# Tuning a nanobody against a Synechococcales nucleotidyltransferase

Target nucleotidyltransferase: MELEELGLIQAFEFTHELSWLLIRDFLVDQGVAGISGSRDAVREAVVRQLLPQGDETVWMAMIRSRNLTSHPYNPAVAREIADLIVHRYGLAFQQLSGVMLERASSR

Starting nanobody: QVQLQESGGGLVQAGGSLRLSCAVSGSISDAVAMDWYRQAPGKQRELVASLTFFGLTDYADSVKGRFTITRDNAKNTVYLQMNSLKPEDTAVYYCHALYLDDEDDSELVDYWGQGTQVTVSS

Backbone model:
């Protein structure tokens, strides 16, 4: 459904934005400087084991997908991005949530 | 800085085939999309084929079924296989790439090759 796909994509864009800002804030709290965008946040999170190295590819794909949704494109691109959100990106968000909860509770 | 270099153009008889190559100085696995455009004499530049980073392809109606875009990440090269060529396919063909801006990952940067001439004779 095109309307459901648009809603899903908008939710993804919002969730992705919040996720990398959360990563950045956590890293800044740990004394990390120079986080200027989502790529920096993801790369440093992998270095610091906040994200597993296998997740870097998925998080970089999210950044590229977000940029494709912001440009005029055909409906097939939107459908493919919606599929990626459901089958790959959602899982990555869930994994980040688990890591951040673990870090918050490990006192 | 990403540089694109096309090759494989030339003169070909109608019904023939050509394979264009685009060598990319950066990693093409990092690109958002890789495309081929063409510009015929007296016409506007038009999109011919597009390949997104997740592998979705799209083609102009005029070339669908005859042209195929592919890539080889190990060689940092994008290809356009052009079959069943027609005189109407005569144009300068340009490789095009979209990358995330180095400084602002909410912005895209376009890179263009210099073009390669394809001439299809009847």
């Amino acid at each position: 459904m095109e309307l459901e796909e648009l809603g899903l994509i908008q939710a993804f864009e919002f969730t992705h934005e919040l996720s990398w800002l959360l990563i950045r804030d956590f890293l800044v709290d740990q004394g990390v400087a120079g986080i200027s965008g989502s790529r920096d946040a993801v790369r440093e999170a992998v270095v610091r084991q906040l994200l597993p190295q296998g997740d870097e590819t998925v998080w970089m794909a999210m950044i590229r997908s977000r940029n494709l949704t912001s440009h005029p494109y055909n409906p097939a691109v939107a459908r493919e991005i919606a599929d990626l959100i459901v089958h790959r990106y959602g899982l990555a968000f869930q994994q980040l949530s688990g890591v951040m909860l673990e870090r918050a509770s490990s006192r | 800085q990403v540089q694109l270099q096309e090759s494989g153009g030339g003169l070909v008889q109608a019904g023939g085939s050509l394979r264009l190559s685009c060598a990319v100085s950066g990693s093409i696995s990092d690109a958002v999309a890789m495309d081929w455009y063409r510009q015929a004499p007296g016409k506007q530049r038009e999109l011919v084929a597009s390949l997104t980073f997740f592998g979705l392809t799209d083609y102009a109606d005029s070339v669908k079924g005859r042209f195929t875009i592919t890539r080889d990440n190990a060689k940092n090269t994008v290809y356009l296989q052009m079959n069943s060529l027609k005189p109407e396919d005569t144009a300068v063909y340009y490789c095009h790439a979209l990358y995330l801006d180095d400084e602002d990952d909410s912005e895209l940067v376009d890179y263009w090759g210099q073009g390669t001439q394809v001439t299809v004779s009847s």

The site is mostly helical, taking in target residues S38, R39 and R43, the stretch from E56 to L68, and another from A76 to L84. Loop residues G37, H71 and N74 also contribute. Numbering is sequential along each chain, rather than by an antibody scheme.

All structures and effects here come from computer predictions, not measurements. Each mutant is made from, and compared with, the best design so far, called the template. Substitutions are always in the nanobody.

## S29D, F53Y, D58W, L100V

Problem: S29 in CDR1 makes a backbone hydrogen bond to target R64. In CDR2, F53 lies against target A61, R64, S65 and L68, and D58 hydrogen-bonds to target N74. L100 in CDR3 contacts target R39, I63, R64 and N67. How do S29D, F53Y, D58W and L100V fare?

Solution: The mutant underperforms in silico and cannot be placed reliably. All three loops change, so the cause is unresolved.

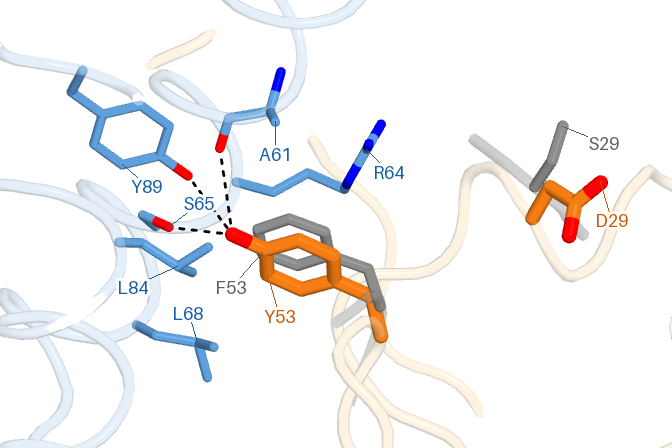
F53Y and S29D near target A61, R64, S65 and L68, with old side chains gray, new ones orange and target residues blue. Each close-up shows one of several predicted models, with close polar atoms joined by dashes; the text counts only contacts that most of the models share.

## V32I, L56F

Problem: V32 rests on target R64 and L68, and L56 on target A76 and V77. What does enlarging both, with V32I and L56F, do?

Solution: Predicted binding is reduced. I32 touches target L68 and V77, while F56 moves to target R79, E80 and D83. A31 and D105 lose backbone hydrogen bonds to target R64 and R66, respectively. The ring may fit leucine's small hydrophobic patch poorly, though neither substitution is isolated.

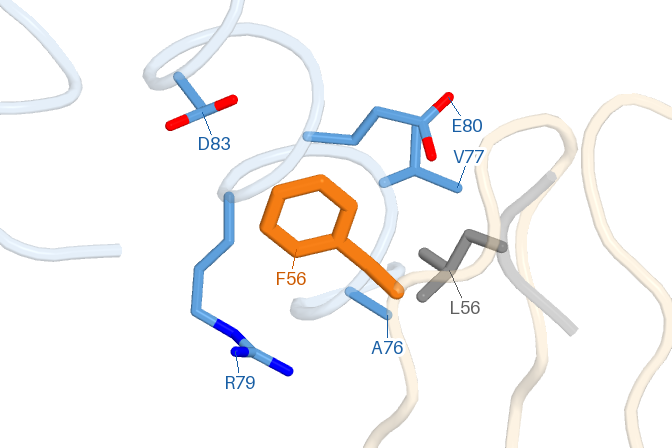
L56F beside target A76, V77, R79, E80 and D83.

## S29Q, F53K, F54W, L100A

Problem: F54 covers target L68, E80, I81 and L84, while S29, F53 and L100 all meet target R64. What follows from S29Q, F53K, F54W and L100A?

Solution: A large predicted loss follows, with no dependable binding geometry. Lysine may be repelled by target R64, and alanine offers little surface to bury.

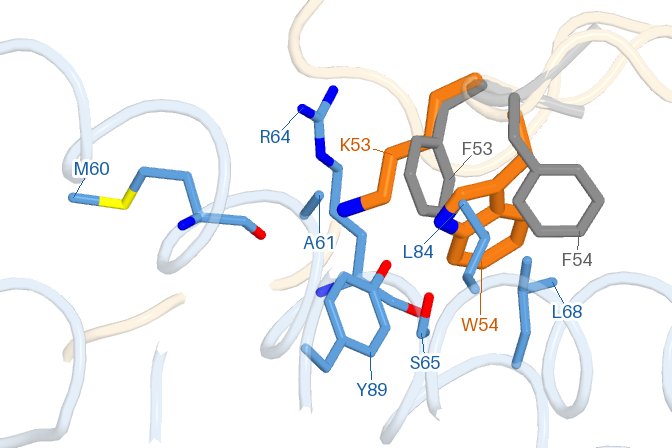
F54W and F53K, overlaid on the template's pose, near target R64, L68 and L84.

## F53E, F54L, L100E, L108I

Problem: L108 leans on target N67 and H71, and F53, F54 and L100 span target R64 and L68. How do F53E, F54L, L100E and L108I compare?

Solution: The mutant underperforms badly in silico, and its placement is uncertain. Even beside an arginine, glutamates may not repay the hydrophobic packing they remove.

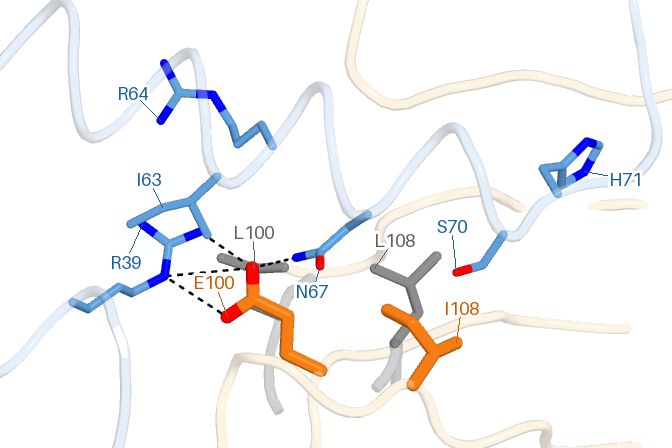
L100E and L108I near target R39, R64, N67 and H71.

## D102N, S106N

Problem: In CDR3, D102 grazes target R39, and S106 brushes target R66 and N67. What is the effect of D102N with S106N?

Solution: Predicted binding is sharply reduced, and no reliable complex emerges. Such faint contacts do not explain this; loop shape or the lost negative charge might.

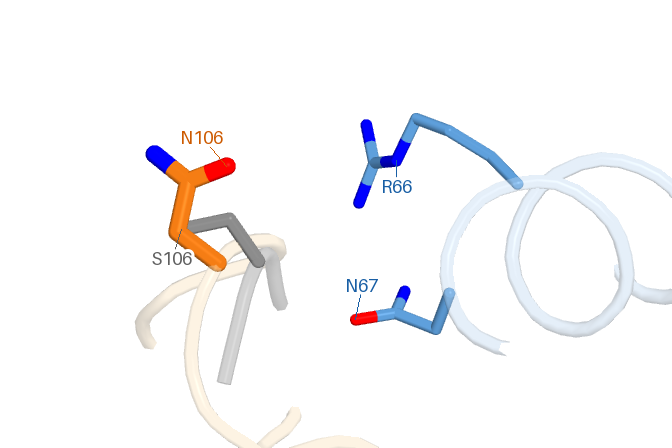
S106N, overlaid on the template's pose, beside target R66 and N67.

## D58E, D105I, S106E, E107A

Problem: D105 hydrogen-bonds to target S38 and the backbone of target S38 and R39, and forms a salt bridge with target R66. S106 and E107 skim target N67, and D58 bonds to target N74. What do D58E, D105I, S106E and E107A yield?

Solution: The predicted loss is large, leaving the pose in doubt. Isoleucine's side chain cannot accept aspartate's hydrogen bonds, a plausible contributor.

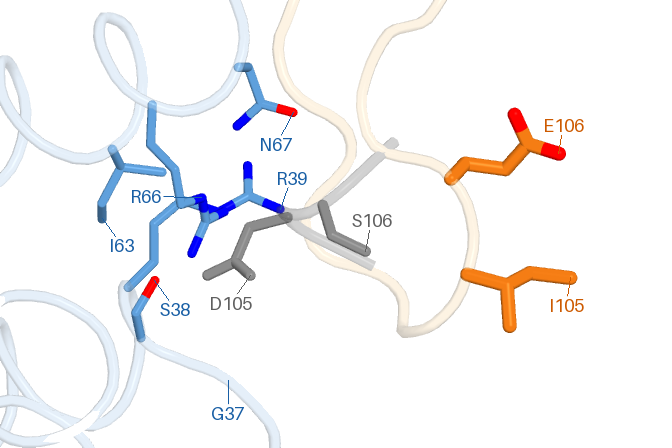
D105I and S106E, overlaid on the template's pose, near target S38, R39 and R66.

## D30N, V32L, D58P, L100I

Problem: D30 sits at the fringe of target R64, which V32 and L100 press against, and D58 reaches target N74. Where do D30N, V32L, D58P and L100I leave the design?

Solution: It falls far behind in silico, without a trustworthy pose. Proline may distort the strand at position 58, and the altered branching at 32 and 100 could disturb packing.

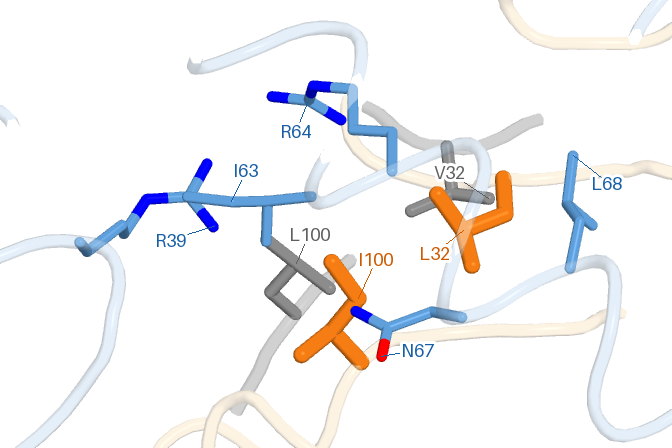
L100I and V32L near target R39, R64 and L68.

## D30V, D101R, D105Q, S106V

Problem: D101's backbone bonds to target R39, as does D105's side chain. D30 and S106 lightly touch target R64 and R66, respectively. What comes of D30V, D101R, D105Q and S106V?

Solution: Predicted binding drops steeply, and the nanobody cannot be positioned with confidence. Removing three acids and adding an arginine probably suits this arginine-rich surface poorly.

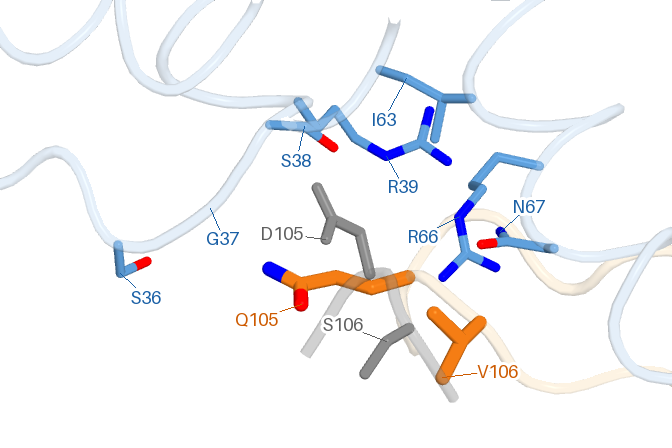
D105Q and S106V near target S38, R39 and R66.

## S29F, D30P, D105V, S106P

Problem: S29 and D30 border target R64, D105 bonds to target S38 and R39, and S106 skirts target R66. How does the design respond to S29F, D30P, D105V and S106P?

Solution: The result is a heavy predicted loss and an unresolved interface. Prolines may reshape both loops, while valine lacks aspartate's polar grip.

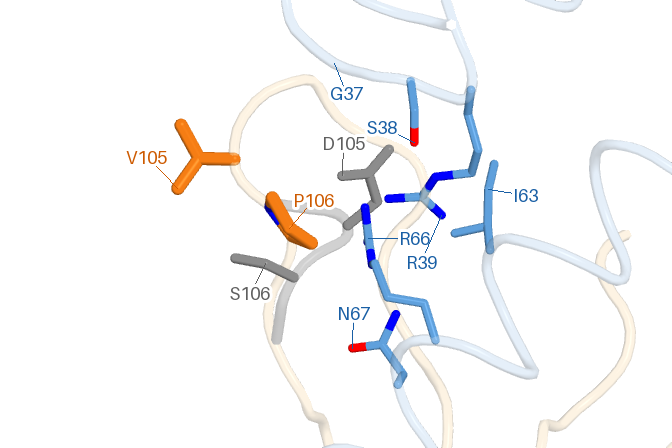
D105V and S106P, overlaid on the template's pose, near target S38, R39 and R66.

## D30Q, F53E, D105H, L108S

Problem: D30 and F53 adjoin target R64, D105 engages target S38 and R39, and L108 meets target N67 and H71. What happens with D30Q, F53E, D105H and L108S?

Solution: This mutant underperforms by a wide margin in silico, with no credible docking. Two hydrophobic side chains and D105's charge disappear together, and any could matter.

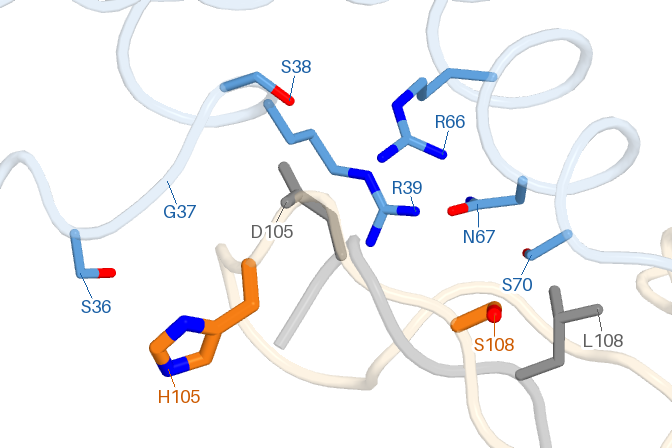
D105H and L108S near target S38, R39 and N67.

## S29F, F53L, D58E, L100F

Problem: S29, F53 and L100 converge on target R64, and D58 bonds to target N74. How do S29F, F53L, D58E and L100F perform?

Solution: Predicted binding is essentially unchanged, so the template stays. The nanobody shifts: F29 has no lasting contact, L53 only grazes target R64, and F100 covers target R64, N67 and L68. E58 forms a salt bridge with target R79, and nanobody D35 and S50 bond to target N74. These additions may offset lost contacts with target R64 and L68.

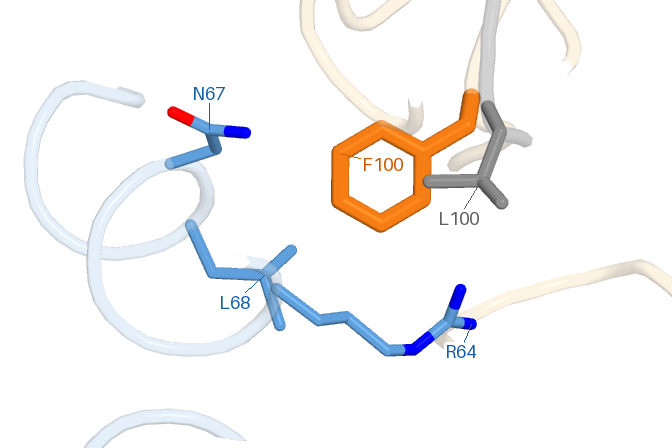
L100F, with the template overlaid on the new pose, beside target R64, N67 and L68.

## V32Q, T52W, F53M, D105T

Problem: V32 and F53 rest on target R64 and L68, T52 brushes target L68 and V77, and D105 bonds to target S38 and R39. What do V32Q, T52W, F53M and D105T bring?

Solution: Predicted binding is greatly reduced, and the arrangement is unreliable. Polar glutamine may sit badly against target L68, and threonine removes D105's charge.

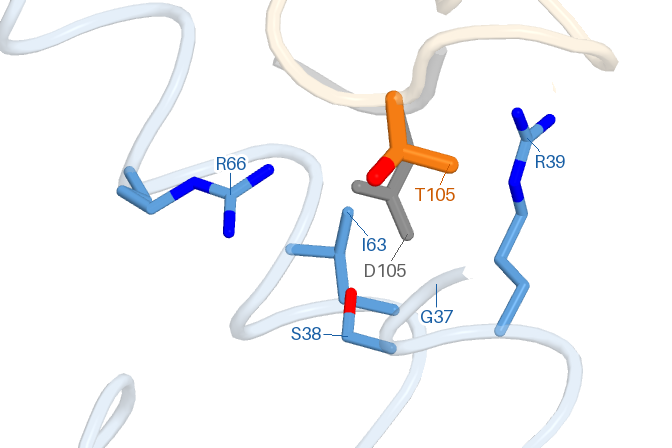
D105T, overlaid on the template's pose, near target S38, R39 and R66.

## A31V, E107A

Problem: A31 hydrogen-bonds through its backbone to target R64, and E107 just reaches target N67. What is the outcome of A31V with E107A?

Solution: The mutant outperforms in silico and becomes the template, carrying both substitutions forward. Both positions keep their contacts, and D105 loses its salt bridge with target R66, so the contacts do not explain the gain. Valine might steady CDR1.

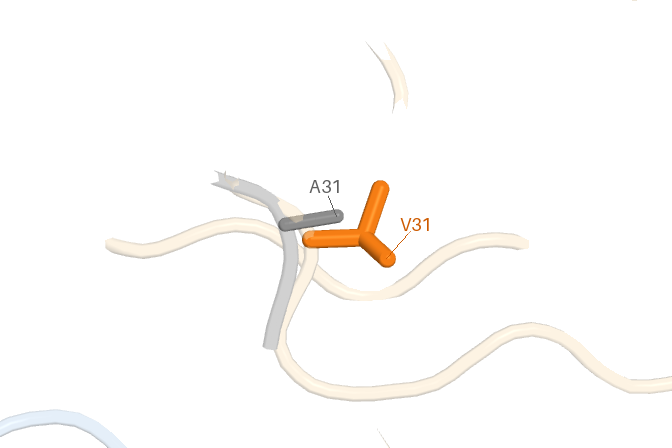
A31V, with no target residue close enough to draw.

## S29Y, V32I, T52Y, E103D

Problem: S29's backbone bonds to target R64, V32 rests on target R64 and L68, T52 now leans on target L68, and E103 grazes target R39. What results from S29Y, V32I, T52Y and E103D?

Solution: A large predicted gain makes this the template, with all four substitutions kept. Y29 retains the backbone bond and spreads over target T57 and M60, while Y52 covers target L68 and V77. I32 and D103 keep their predecessors' contacts. I28 gains a backbone bond to target R64 and D30 a salt bridge with target R39, although D58 releases target N74. The added buried surface probably helps, but no substitution earns sole credit. V32I also appeared with L56F in a predicted loss, so context seems to matter.

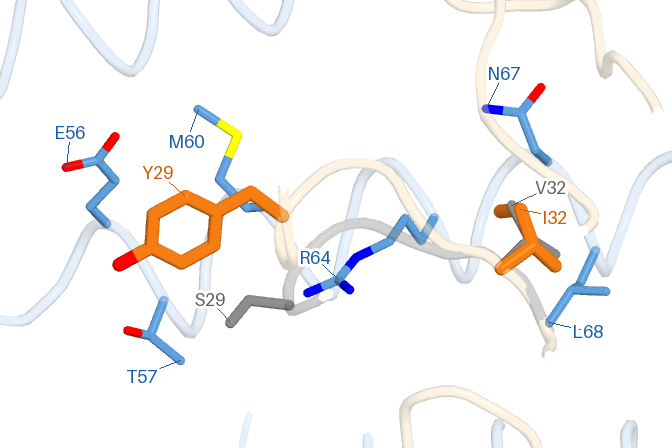
S29Y and V32I, with the old template overlaid on the new pose, near target T57, M60, R64 and L68.

## I32V, F53D, L100E, D104N

Problem: I32, F53 and L100 all press on target R64, L100 also meets target R39, and D104 skims R39. How do I32V, F53D, L100E and D104N fare?

Solution: Predicted binding is much reduced. D53 forms a salt bridge with target R64, and E100 with target R39 and R64. V32 keeps its contacts, but N104 has no steady partner, and Y29 leaves target T57 and M60. The new charge pairs apparently cannot replace the lost packing.

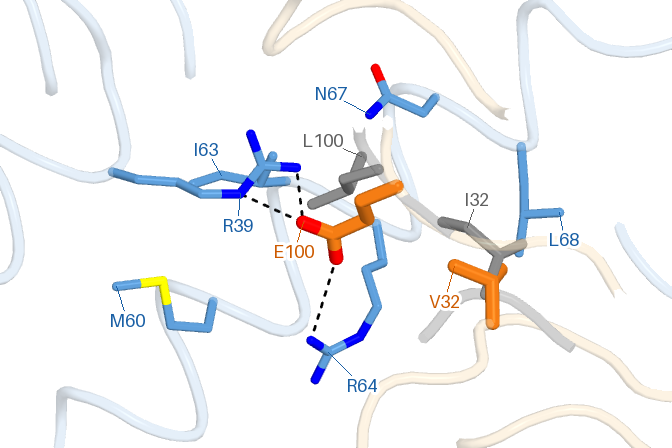
L100E and I32V near target R39, R64 and L68.

## I32Y, F54W, D103E, D104N

Problem: I32 contacts target R64 and L68, F54 covers target L68, E80 and L84, and D103 and D104 brush target R39. What do I32Y, F54W, D103E and D104N produce?

Solution: The mutant underperforms severely in silico, with no convincing pose. Two bulkier side chains may crowd target L68.

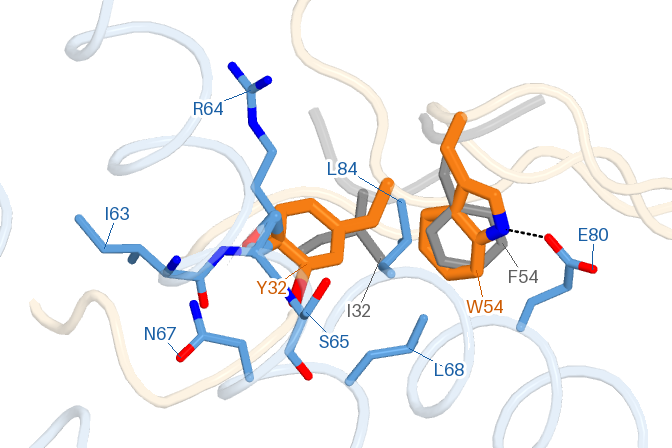
F54W and I32Y near target R64, L68, E80 and L84.

## What this target wants from a binder

The best design carries S29Y, A31V, V32I, T52Y, E103D and E107A. It far outperforms the starting nanobody in silico, and its interface is predicted with confidence.

Final nanobody: QVQLQESGGGLVQAGGSLRLSCAVSGSIYDVIAMDWYRQAPGKQRELVASLYFFGLTDYADSVKGRFTITRDNAKNTVYLQMNSLKPEDTAVYYCHALYLDDDDDSALVDYWGQGTQVTVSS

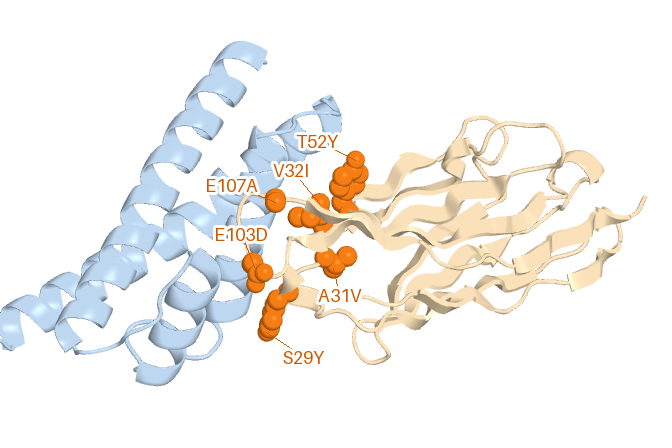
The whole final complex, with the target pale blue, the nanobody pale orange and side chains that differ from the start as orange spheres.

The predictions favor surrounding target R64 with backbone hydrogen bonds from nanobody I28, Y29 and V31, and hydrophobic packing from I32, F53 and L100. They also favor aromatic rings on the helices: Y29 over target T57 and M60, Y52 over target L68 and V77, and F54 over target L68, E80 and L84. Leucines suit position 56, against target A76 and V77, and position 108, against target N67.

Acidic side chains are favored around target R39. Nanobody D30 pairs with target R39 and R43, while D105 pairs with R39 and hydrogen-bonds to target S38 and the neighboring backbone. Every mutant replacing either aspartate shows a large predicted loss.

Because substitutions always come in groups, the cautions are inferences. The predictions argue against charge at nanobody positions 53 and 100, tryptophan at 54, prolines at the interface, and removing CDR3's aspartates, even those that hardly reach the target.